Target, an anti-sigma factor antagonist from Selenomonadaceae: MEKLQISTNEMNGWHILSLSGSLDRMTSEETGKRGEELQQDIEKIAMDLSGLEYISSAGIRVLLKLAKKAKADGKKYAICGATGFVKEVLEDANMDVLVDMFDSTDQLS

Starting antibody Fv: VH: QITLKESGPTLVKPTQTLTLTCTVSGFALKRYRMNWIRQPPGKALEWLGVIFTRGKKYYNAAFMSRLTITKDNSKNQVVLTMNNMDPVDTATYYCARVQIFPEFGVIEYWGQGTLVTVSS VL: DIQMTQSPSSLSASVGDRVTITCKASQDVSEDVAWYQQKPGKAPKLLIYDENDRDTGVPDRFSGSGYGTDFTFTISSLQPEDIATYFCQQGRGISRTFGQGTKLEIK

Predicted starting complex, target first:
């Protein structure tokens, strides 16, 4: 099993990148590439963190980089499903002030 | 400049409650996660607990029945309360700031520490 | 509860020597290891964080490497002012766990 599993789906016009496992220095580069690819030619992007067990400083940086790119391109960006340690760390970083955060992908509209 | 200073009693009798205050300056306390850590003489550092930017607290399971961490952002103070002190709790107590921001580099600052001796 | 096993517990070396200290985590901590220097009577000072990043103002003779469970701290050319105890620390999740320390002495 890879340390991070990345999958995509679509729901209600949102293109969703789902992460399961650990988002750290070793897994952030691929996550960034997959996120940038997902953003091409679409208007609404979400990162589903419901399967994420761990995030490092490198992981937070890649989430912010993707958010900044979406904003620069006039696109919507959301983070969904963070729980436990991951949610606490993201809130300490004021991620919920910088981007839309929802408890689950069911809240995407 | 960033400073953290622990203050409180240096001698406590067994069974008494210890209260230590960490006074910070040079940064906004509300923006940083704050830890309490201790070091018994000649031994390893022991993490006691943390208070997150929004006030949620987590404690080391070995101490959680005896610990309370609170903070007052307007006074730039973080307070550790530890009940039922025992001679084995003799240690230097530190408060420490940890920042987990993606803004290049994580800087962790420690106070100078205060030695608390627990003896009858 | 993640244990950090540090070795050696003490070390003597000459000025100019390369010094290596290791820590092994009981489970995967990714890059979340920091290294501290502590001189007698003083608070710990952060040297290395996120496994291999130097804190501001830390000389480049100090470095770290590793990922997952096995971590190494190196002083490339030991200086007299480097006499101290060195600690590793894991930061995965909320809690923190420290190695027992390595006391470094100059021959």
């Amino acid at each position: 099993m890879e340390k991070l599993q990345i999958s995509t789906n679509e729901m209600n016009g949102w293109h969703i990148l789902s992460l399961s496992g650990s988002l750290d220095r070793m897994t952030s580069e691929e996550t960034g590439k997959r996120g940038e690819e997902l953003q091409q030619d679409i208007e609404k992007i979400a990162m589903d963190l419901s399967g994420l067990e761990y995030i490092s400083s490198a992981g937070i940086r890649v989430l912010l980089k993707l958010a900044k790119k979406a904003k620069a391109d006039g696109k919507k960006y959301a983070i969904c499903g963070a729980t436990g340690f991951v949610k606490e760390v993201l809130e300490d970083a004021n991620m919920d002030v910088l981007v839309d955060m929802f408890d689950s992908t069911d809240q995407l509209s | 400049q960033i400073t953290l200073k622990e203050s409180g009693p240096t001698l406590v009798k067994p069974t008494q409650t210890l209260t230590l205050t960490c006074t910070v300056s040079g940064f906004a306390l509300k923006r940083y996660r704050m830890n309490w850590i201790r070091q018994p003489p000649g031994k390893a550092l022991e993490w006691l607990g943390v208070i997150f930017t929004r006030g949620k607290k987590y404690y080391n399971a070995a101490f959680m029945s005896r610990l309370t961490i609170t903070k007052d952002n307007s006074k730039n103070q973080v307070v550790l309360t530890m009940n039922n002190m025992d001679p084995v709790d003799t240690a230097t107590y530190y408060c420490a700031r940890v920042q987990i921001f993606p803004e290049f580099g994580v800087i962790e600052y420690w106070g100078q520490g205060t030695l608390v001796t627990v003896s009858s | 509860d993640i244990q950090m096993t540090q070795s050696p517990s003490s070390l003597s070396a000459s000025v100019g020597d390369r010094v290596t200290i290791t820590c092994k985590a009981s489970q995967d901590v990714s890059e979340d290891v920091a290294w501290y220097q502590q001189k007698p009577g003083k608070a710990p000072k952060l040297l290395i964080y996120d496994e291999n990043d130097r804190d501001t103002g830390v000389p480049d003779r100090f470095s770290g490497s590793g990922y997952g469970t096995d971590f190494t701290f190196t002083i490339s050319s030991l200086q007299p002012e480097d006499i101290a105890t060195y600690f590793c620390q894991q930061g995965r999740g909320i809690s923190r766990t420290f190695g027992q320390g390595t006391k470094l002495e100059i021959k």

The site had an acidic side, around Glu88, Asp92 and Asp96, which faced the heavy chain. The light chain covered a mixed patch of Lys3, Asp24 and Arg25, along with the aromatic Tyr54 and Phe85. Target residues carry no prefix here, while binder residues are marked H: (heavy) or L: (light) and numbered sequentially along each chain. All structures and binding changes were computed, and none was measured.

The first variant combined L:D32S and L:R92Y, and its predicted affinity came out ahead of the starting design. In CDR-L1, the serine packed against Tyr54, to which the aspartate had hydrogen-bonded. In CDR-L3, the tyrosine kept the arginine's contact with Tyr54 and added a hydrogen bond to Ser22. That bond, or the removal of a charge beside the Tyr54 ring, may have helped. Both mutations were carried into the incumbent, the best design so far.

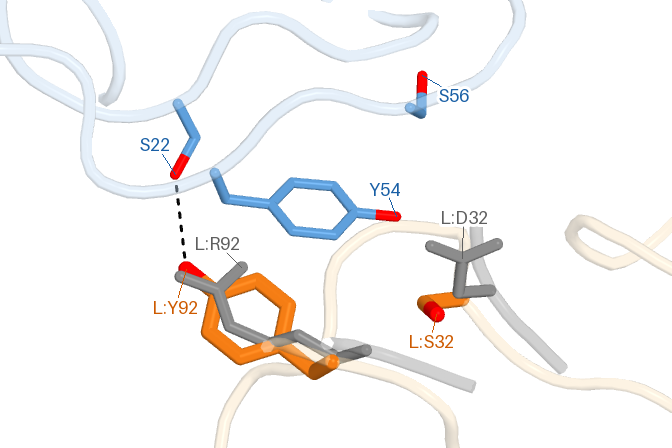
L:R92Y and L:D32S by Ser22, Tyr54 and Ser56, with old side chains gray, new ones orange and target residues blue. In every panel, a dashed line is a polar contact in that particular model; some don't hold up in repeat predictions, and the text doesn't count them.

After H:I100V and L:I94F, the binder showed a computed gain in affinity and became the incumbent. The CDR-H3 residue only grazed the target in either form. In CDR-L3, the isoleucine had rested on Phe85 alone, whereas phenylalanine spread across Gly84, Phe85 and Glu88. The broader aromatic contact seemed the likelier cause, though it was not tested separately.

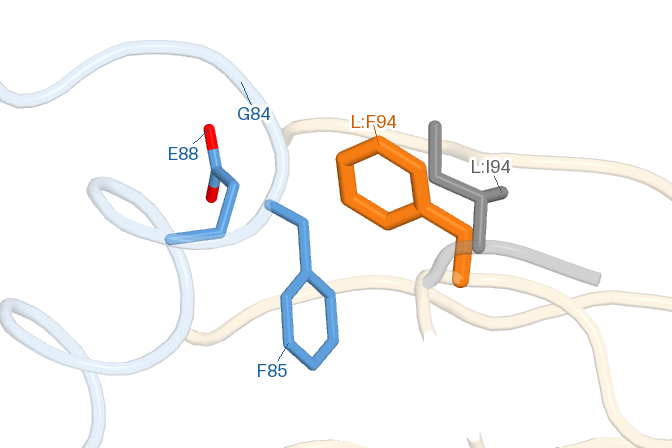
L:I94F with Gly84, Phe85 and Glu88.

The L:S30Y and L:E31D variant was dropped, as it was predicted to bind worse. In CDR-L1, the serine had hydrogen-bonded to Lys3 and Asp24; tyrosine exchanged those bonds for packing on Lys3 and Ser22 and a bond to Glu53. The shortened acid still lay near the like-charged Asp24, and framework L:Tyr67 lost its bond to Lys3. The larger ring may have disturbed a compact polar network.

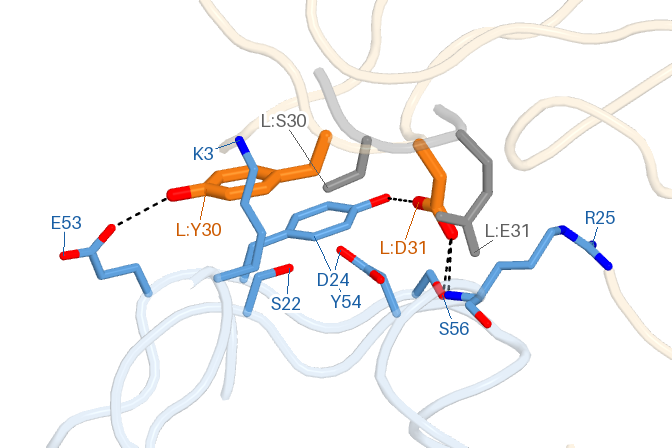
L:S30Y and L:E31D among Lys3, Asp24, Arg25, Glu53 and Tyr54.

With H:Y32S, H:G105L, L:N52E and L:Y92R, modelled affinity came out ahead of the incumbent, and all four were carried forward. Neither heavy-chain position, in CDR-H1 and CDR-H3, touched the target steadily before or after. In CDR-L2, an asparagine that by then had no steady contact became a glutamate salt-bridged to Arg25. Restoring L:Arg92 gave up the Ser22 bond but kept Tyr54. Elsewhere, H:Arg54 gained hydrogen bonds to Asn94 and the Glu91 backbone, and H:Lys56 paired with Glu88. Better charge matching was a plausible explanation, but no single mutation could be credited.

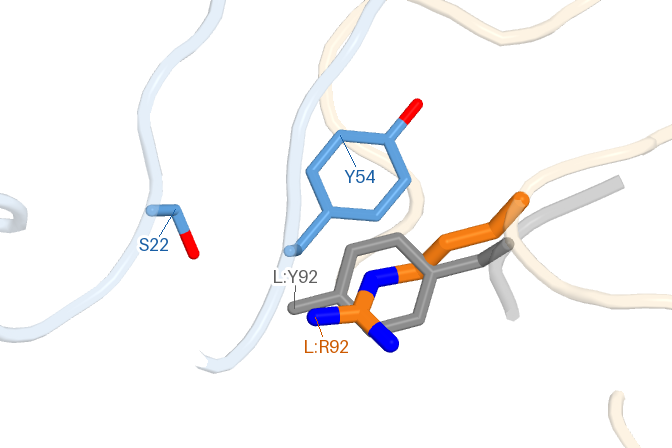
L:Y92R beside Ser22 and Tyr54.

After L:D28Y and L:D50S, the binder showed a large loss in predicted affinity. L:Asp28, in CDR-L1, had formed a salt bridge with Lys3; the tyrosine instead lay against Met1 and Glu2 and bonded to Asp24. The CDR-L2 position made only slight contact either way. The pose shifted, and H:Arg54 lost its bonds to Glu91 and Asn94, suggesting that the Lys3 pairing may have helped orient the Fv.

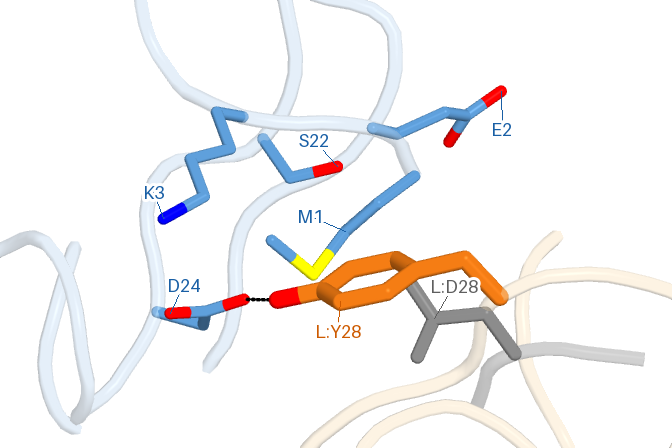
L:D28Y near Met1, Glu2, Lys3 and Asp24.

The L:E51A and L:G93T variant brought no clear gain or loss in computed binding, so the incumbent stayed. Alanine removed a CDR-L2 salt bridge to Arg25, while the CDR-L3 threonine only brushed Phe85, as glycine had. The neighbouring L:Glu52 perhaps gave Arg25 enough of an acidic partner.

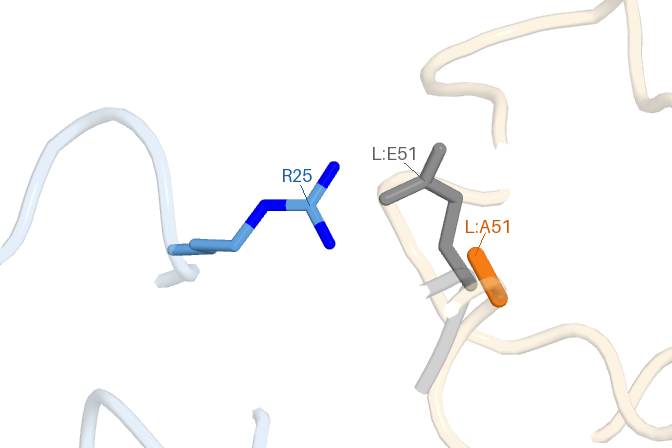
L:E51A beside Arg25.

For H:R33K, H:F52L, H:V100A and L:R92L, predicted affinity came out far behind the incumbent. The CDR-H1 lysine preserved the salt bridge to Asp92, and L:Leu92 still packed on Tyr54. However, the CDR-H2 leucine lost the phenylalanine's contact with Glu88, and alanine lost the packing that H:Val100 had by then established on Asp92 and Ala93. Thinner packing along the acidic helix probably contributed.

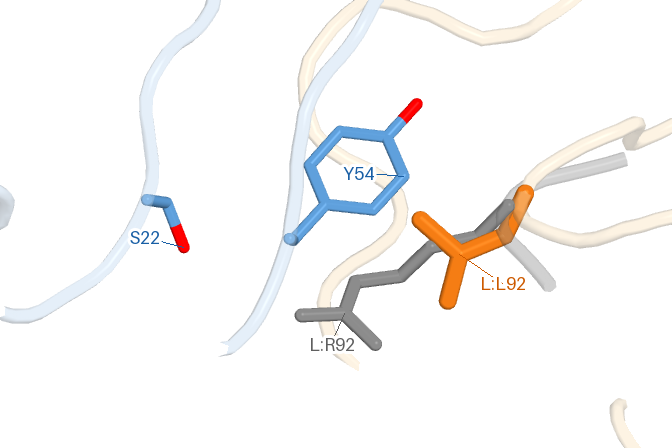
L:R92L with Ser22 and Tyr54.

After H:R31I, H:Y58W, H:F104Y and L:E51L, modelled affinity fell below the incumbent's. H:Arg31 had been marginal, and isoleucine made no steady contact. In CDR-H2, tryptophan lost the tyrosine's hydrogen bond and packing with Glu88. H:Tyr104 newly reached Arg61 from CDR-H3, while L:Leu51 replaced a salt bridge to Arg25 with packing. The polar losses appeared to outweigh the added contact.

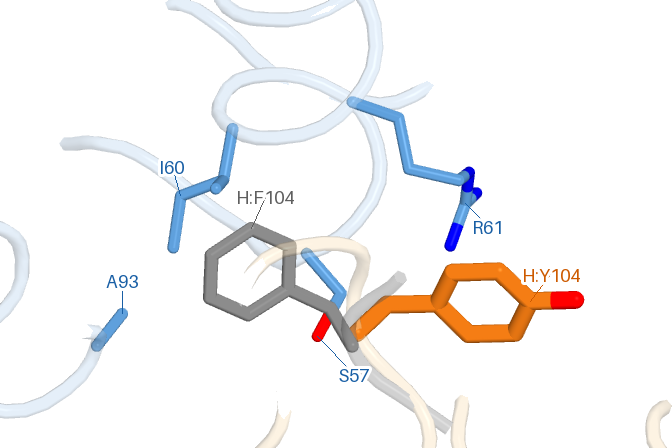
H:F104Y among Ser57, Ile60, Arg61 and Ala93.

The H:R33D, H:F52L, H:Y58H and H:F104L variant was set aside, with weaker binding predicted. Aspartate put a negative charge next to Asp92, where arginine had formed a salt bridge, making repulsion a likely contributor. H:Leu52 and H:His58 both gave up packing on Glu88, although the histidine retained a hydrogen bond. H:Leu104 picked up contact with Ser57.

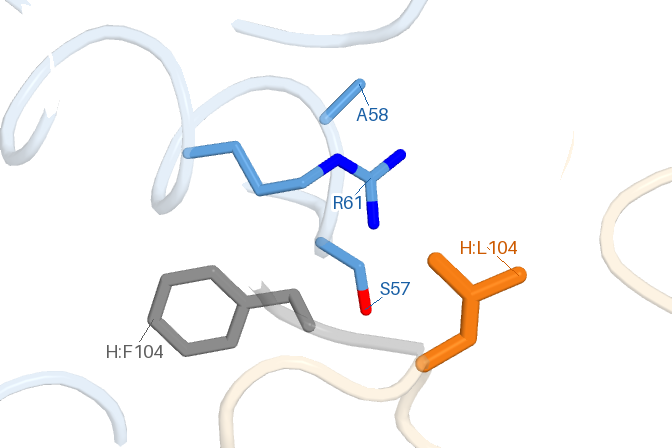
H:F104L near Ser57, Ala58 and Arg61, with the old binder laid onto the new pose.

The expected affinity of the H:F104M, L:V29K, L:S30A and L:R92N variant came out far behind. The first two positions had lacked steady target contacts, whereas L:Ser30 had bonded to Lys3 and Asp24 and L:Arg92 had leaned on Tyr54. Alanine lacks the serine's hydroxyl, but the variant could not be placed reliably on the target, so no new contacts were available to explain the loss.

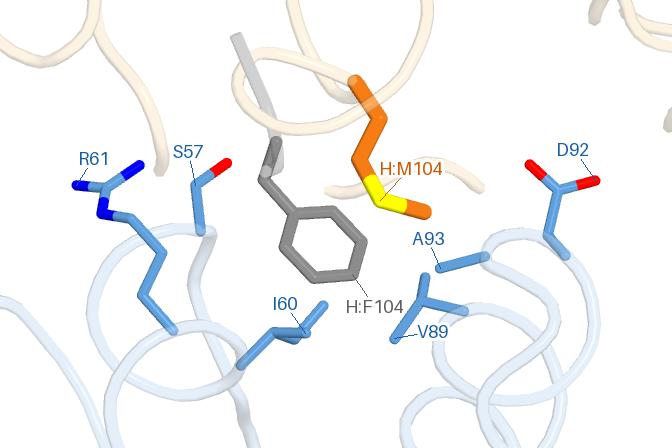
H:F104M near Ser57, Ile60, Arg61 and Val89, with the variant laid onto the earlier design's pose.

After H:V100F and L:D28Q, the binder showed a large computed loss in affinity. Again the binding pose was uncertain. Phenylalanine may have been too bulky where valine met Asp92 and Ala93, and neutral glutamine could not reproduce the salt bridge to Lys3, but neither explanation could be checked.

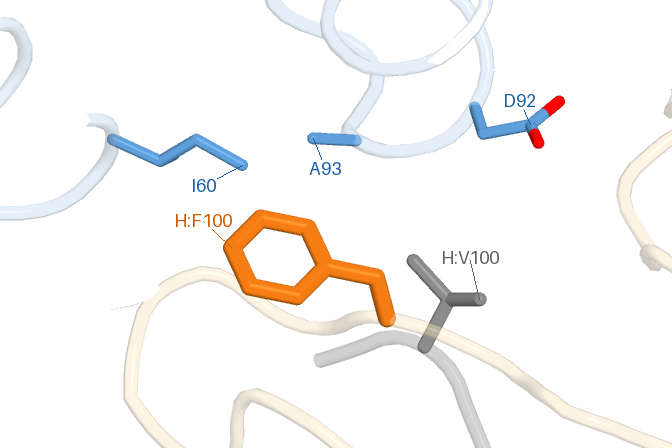
H:V100F with Ile60, Asp92 and Ala93.

The H:Y58H and H:F104L variant was predicted to bind about as well as the incumbent and was not adopted. Histidine kept the tyrosine's hydrogen bond to Glu88, and leucine only skimmed Arg61. Since this pair was tolerated, the earlier loss in its company pointed to H:R33D, H:F52L or both.

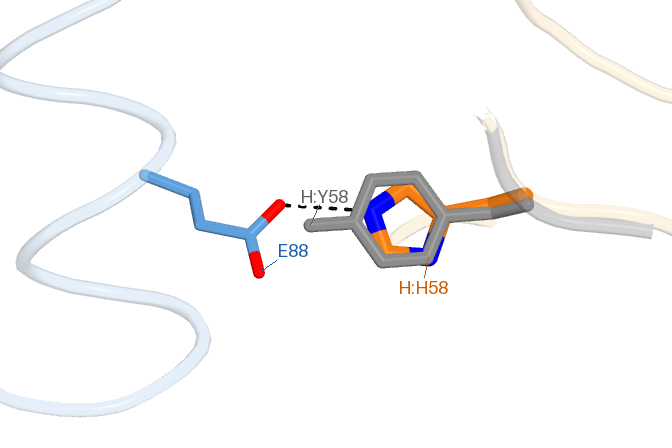
H:Y58H beside Glu88.

With H:E103D, H:F104L, L:S32Y and L:G93P, modelled affinity came out far behind the incumbent. The shorter CDR-H3 acid lost its salt bridge to Lys68, and H:Leu104 made no steady contact. L:Tyr32 replaced the serine's bond to Tyr54 with packing from Tyr54 to Ser56 and bonds to the backbone there, while L:Pro93 pressed on Tyr54 and Phe85. Meanwhile, H:Arg54 lost its bonds to Glu91 and Asn94, and H:Lys56 its bridge to Glu88. Extra bulk under the light chain may have unsettled the heavy chain.

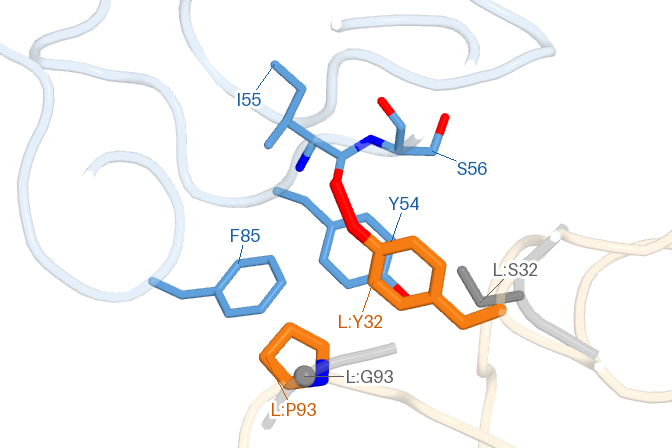
L:S32Y and L:G93P with Tyr54, Ile55, Ser56 and Phe85.

After H:R31Q, H:R33F, H:T53K and L:R92W, predicted affinity fell sharply. H:Gln31 remained peripheral, and L:Trp92 kept contact with Tyr54. H:Phe33 packed on Asp92 but could not pair with its charge. In CDR-H2, the threonine had held Asp92 through both backbone and side chain; lysine bonded instead to Asn94 and the backbone of Glu91 and Asp92. Leaving the Asp92 carboxylate short of partners was a likely cost.

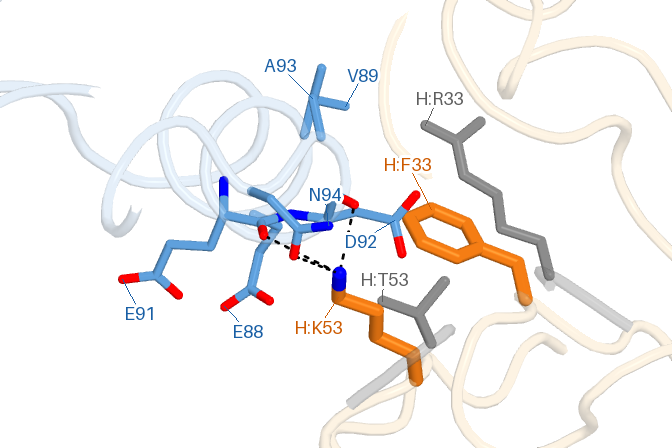
H:T53K and H:R33F around Glu88, Glu91, Asp92 and Asn94.

The H:F104W and L:F94D variant was dropped, with far weaker binding computed. Tryptophan reached Ile60, Phe85 and Val89 from a position previously without steady contact. L:Asp94 still touched Phe85 but lost the ring's packing on Glu88, and H:Arg54 and H:Lys56 lost polar contacts. An acid probably suited this aromatic and acidic patch poorly, though the tryptophan could also have displaced the interface.

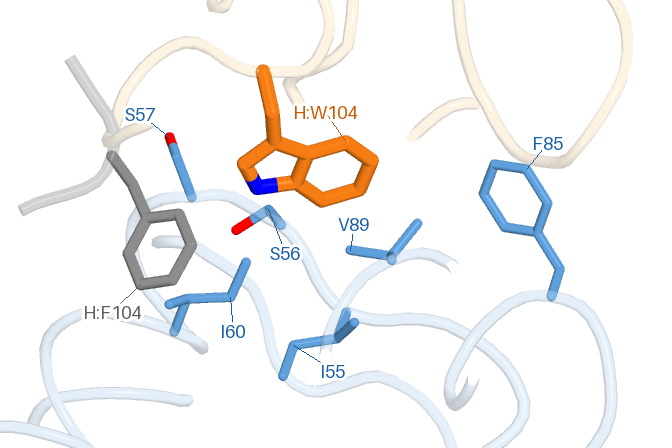
H:F104W near Ile60, Phe85 and Val89, with the old binder laid onto the new pose.

The predicted affinity of the H:R33K and H:F52N variant came out behind the incumbent. Lysine bridged to Glu88 as well as Asp92, and asparagine bonded to Glu88 but lost the ring's packing on Asp92. H:Thr53 also lost its hold on Asp92. New pairings with Glu88 apparently did not make up for the disrupted arrangement around that aspartate.

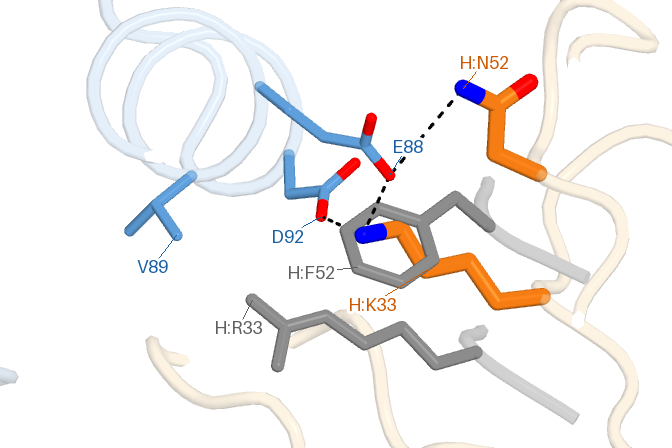
H:R33K and H:F52N with Glu88, Val89 and Asp92.

After H:R33H and L:E52M, the binder showed a loss in modelled affinity. Histidine offered Asp92 a hydrogen bond and packing in place of a salt bridge, and methionine scarcely reached Arg25, with which the glutamate had paired. H:Phe101 gained packing on Ile60 and Leu64, but this seemed insufficient to offset the missing charge pairs.

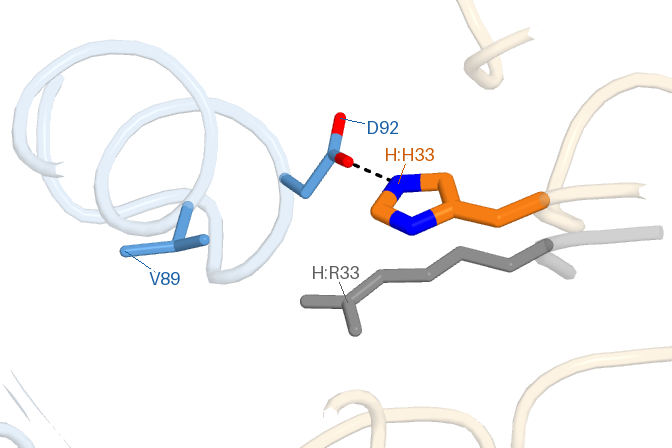
H:R33H beside Val89 and Asp92.

The H:T53K, H:F104Q, L:S32M and L:D50W variant was discarded, as it was predicted to bind far worse. Lysine again traded the threonine's bonds to Asp92 for bonds to its backbone and to Asn94. H:Gln104 hardly met Ser57, L:Met32 exchanged the Tyr54 bond for packing on Ser56 and Ser57, and L:Trp50 settled against Ser57. H:Arg54 and H:Tyr58 lost hydrogen bonds too, so larger side chains may again have disturbed the polar contacts.

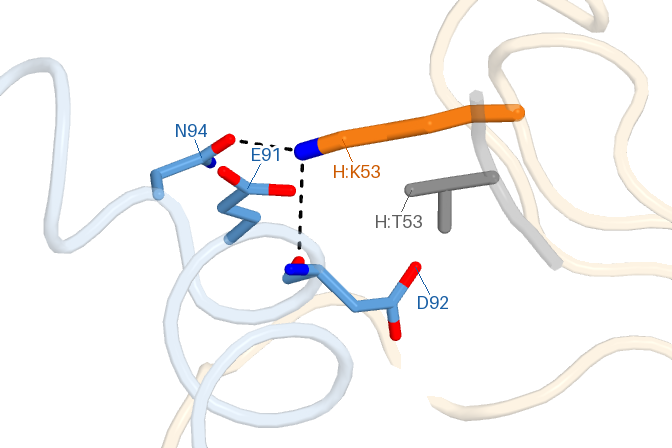
H:T53K with Glu91, Asp92 and Asn94.

The best design was the fourth variant, which differed from the start by H:Y32S, H:I100V, H:G105L, L:D32S, L:N52E and L:I94F. It was predicted to bind far better than the start, and its interface was modelled with confidence.

Final sequence: VH: QITLKESGPTLVKPTQTLTLTCTVSGFALKRSRMNWIRQPPGKALEWLGVIFTRGKKYYNAAFMSRLTITKDNSKNQVVLTMNNMDPVDTATYYCARVQVFPEFLVIEYWGQGTLVTVSS VL: DIQMTQSPSSLSASVGDRVTITCKASQDVSESVAWYQQKPGKAPKLLIYDEEDRDTGVPDRFSGSGYGTDFTFTISSLQPEDIATYFCQQGRGFSRTFGQGTKLEIK

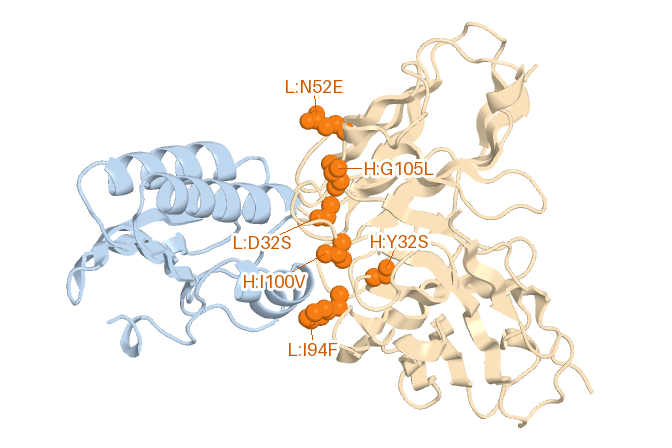
The whole final complex, with the target pale blue, the binder pale orange and side chains that differ from the start as orange spheres.

Since mutations always came in groups, the preferences at single positions remained inferences. Along the acidic side, the predictions favored arginine at H:33, an aromatic ring at H:52, threonine at H:53 and a modest hydrophobic residue at H:100, all around Asp92. Flanking these were the basic H:Arg54 for Asp96 and H:Lys56 for Glu88, with a hydrogen-bond donor such as tyrosine or histidine at H:58. The target's basic residues were best met by acids: L:Asp28 for Lys3, H:Glu103 for Lys68, and L:Glu52 for Arg25, beside which L:Glu51 appeared dispensable. Small polar residues at L:30 and L:32 suited the surface around Tyr54, and phenylalanine at L:94 suited Phe85.

The predictions went against variants that replaced H:Arg33, removed the acid at L:28, put an acid at L:94, or brought bulky side chains to L:30, L:32, H:53 or H:100. Added packing, including that from H:104, brought no predicted benefit when established hydrogen bonds and salt bridges were lost along with it.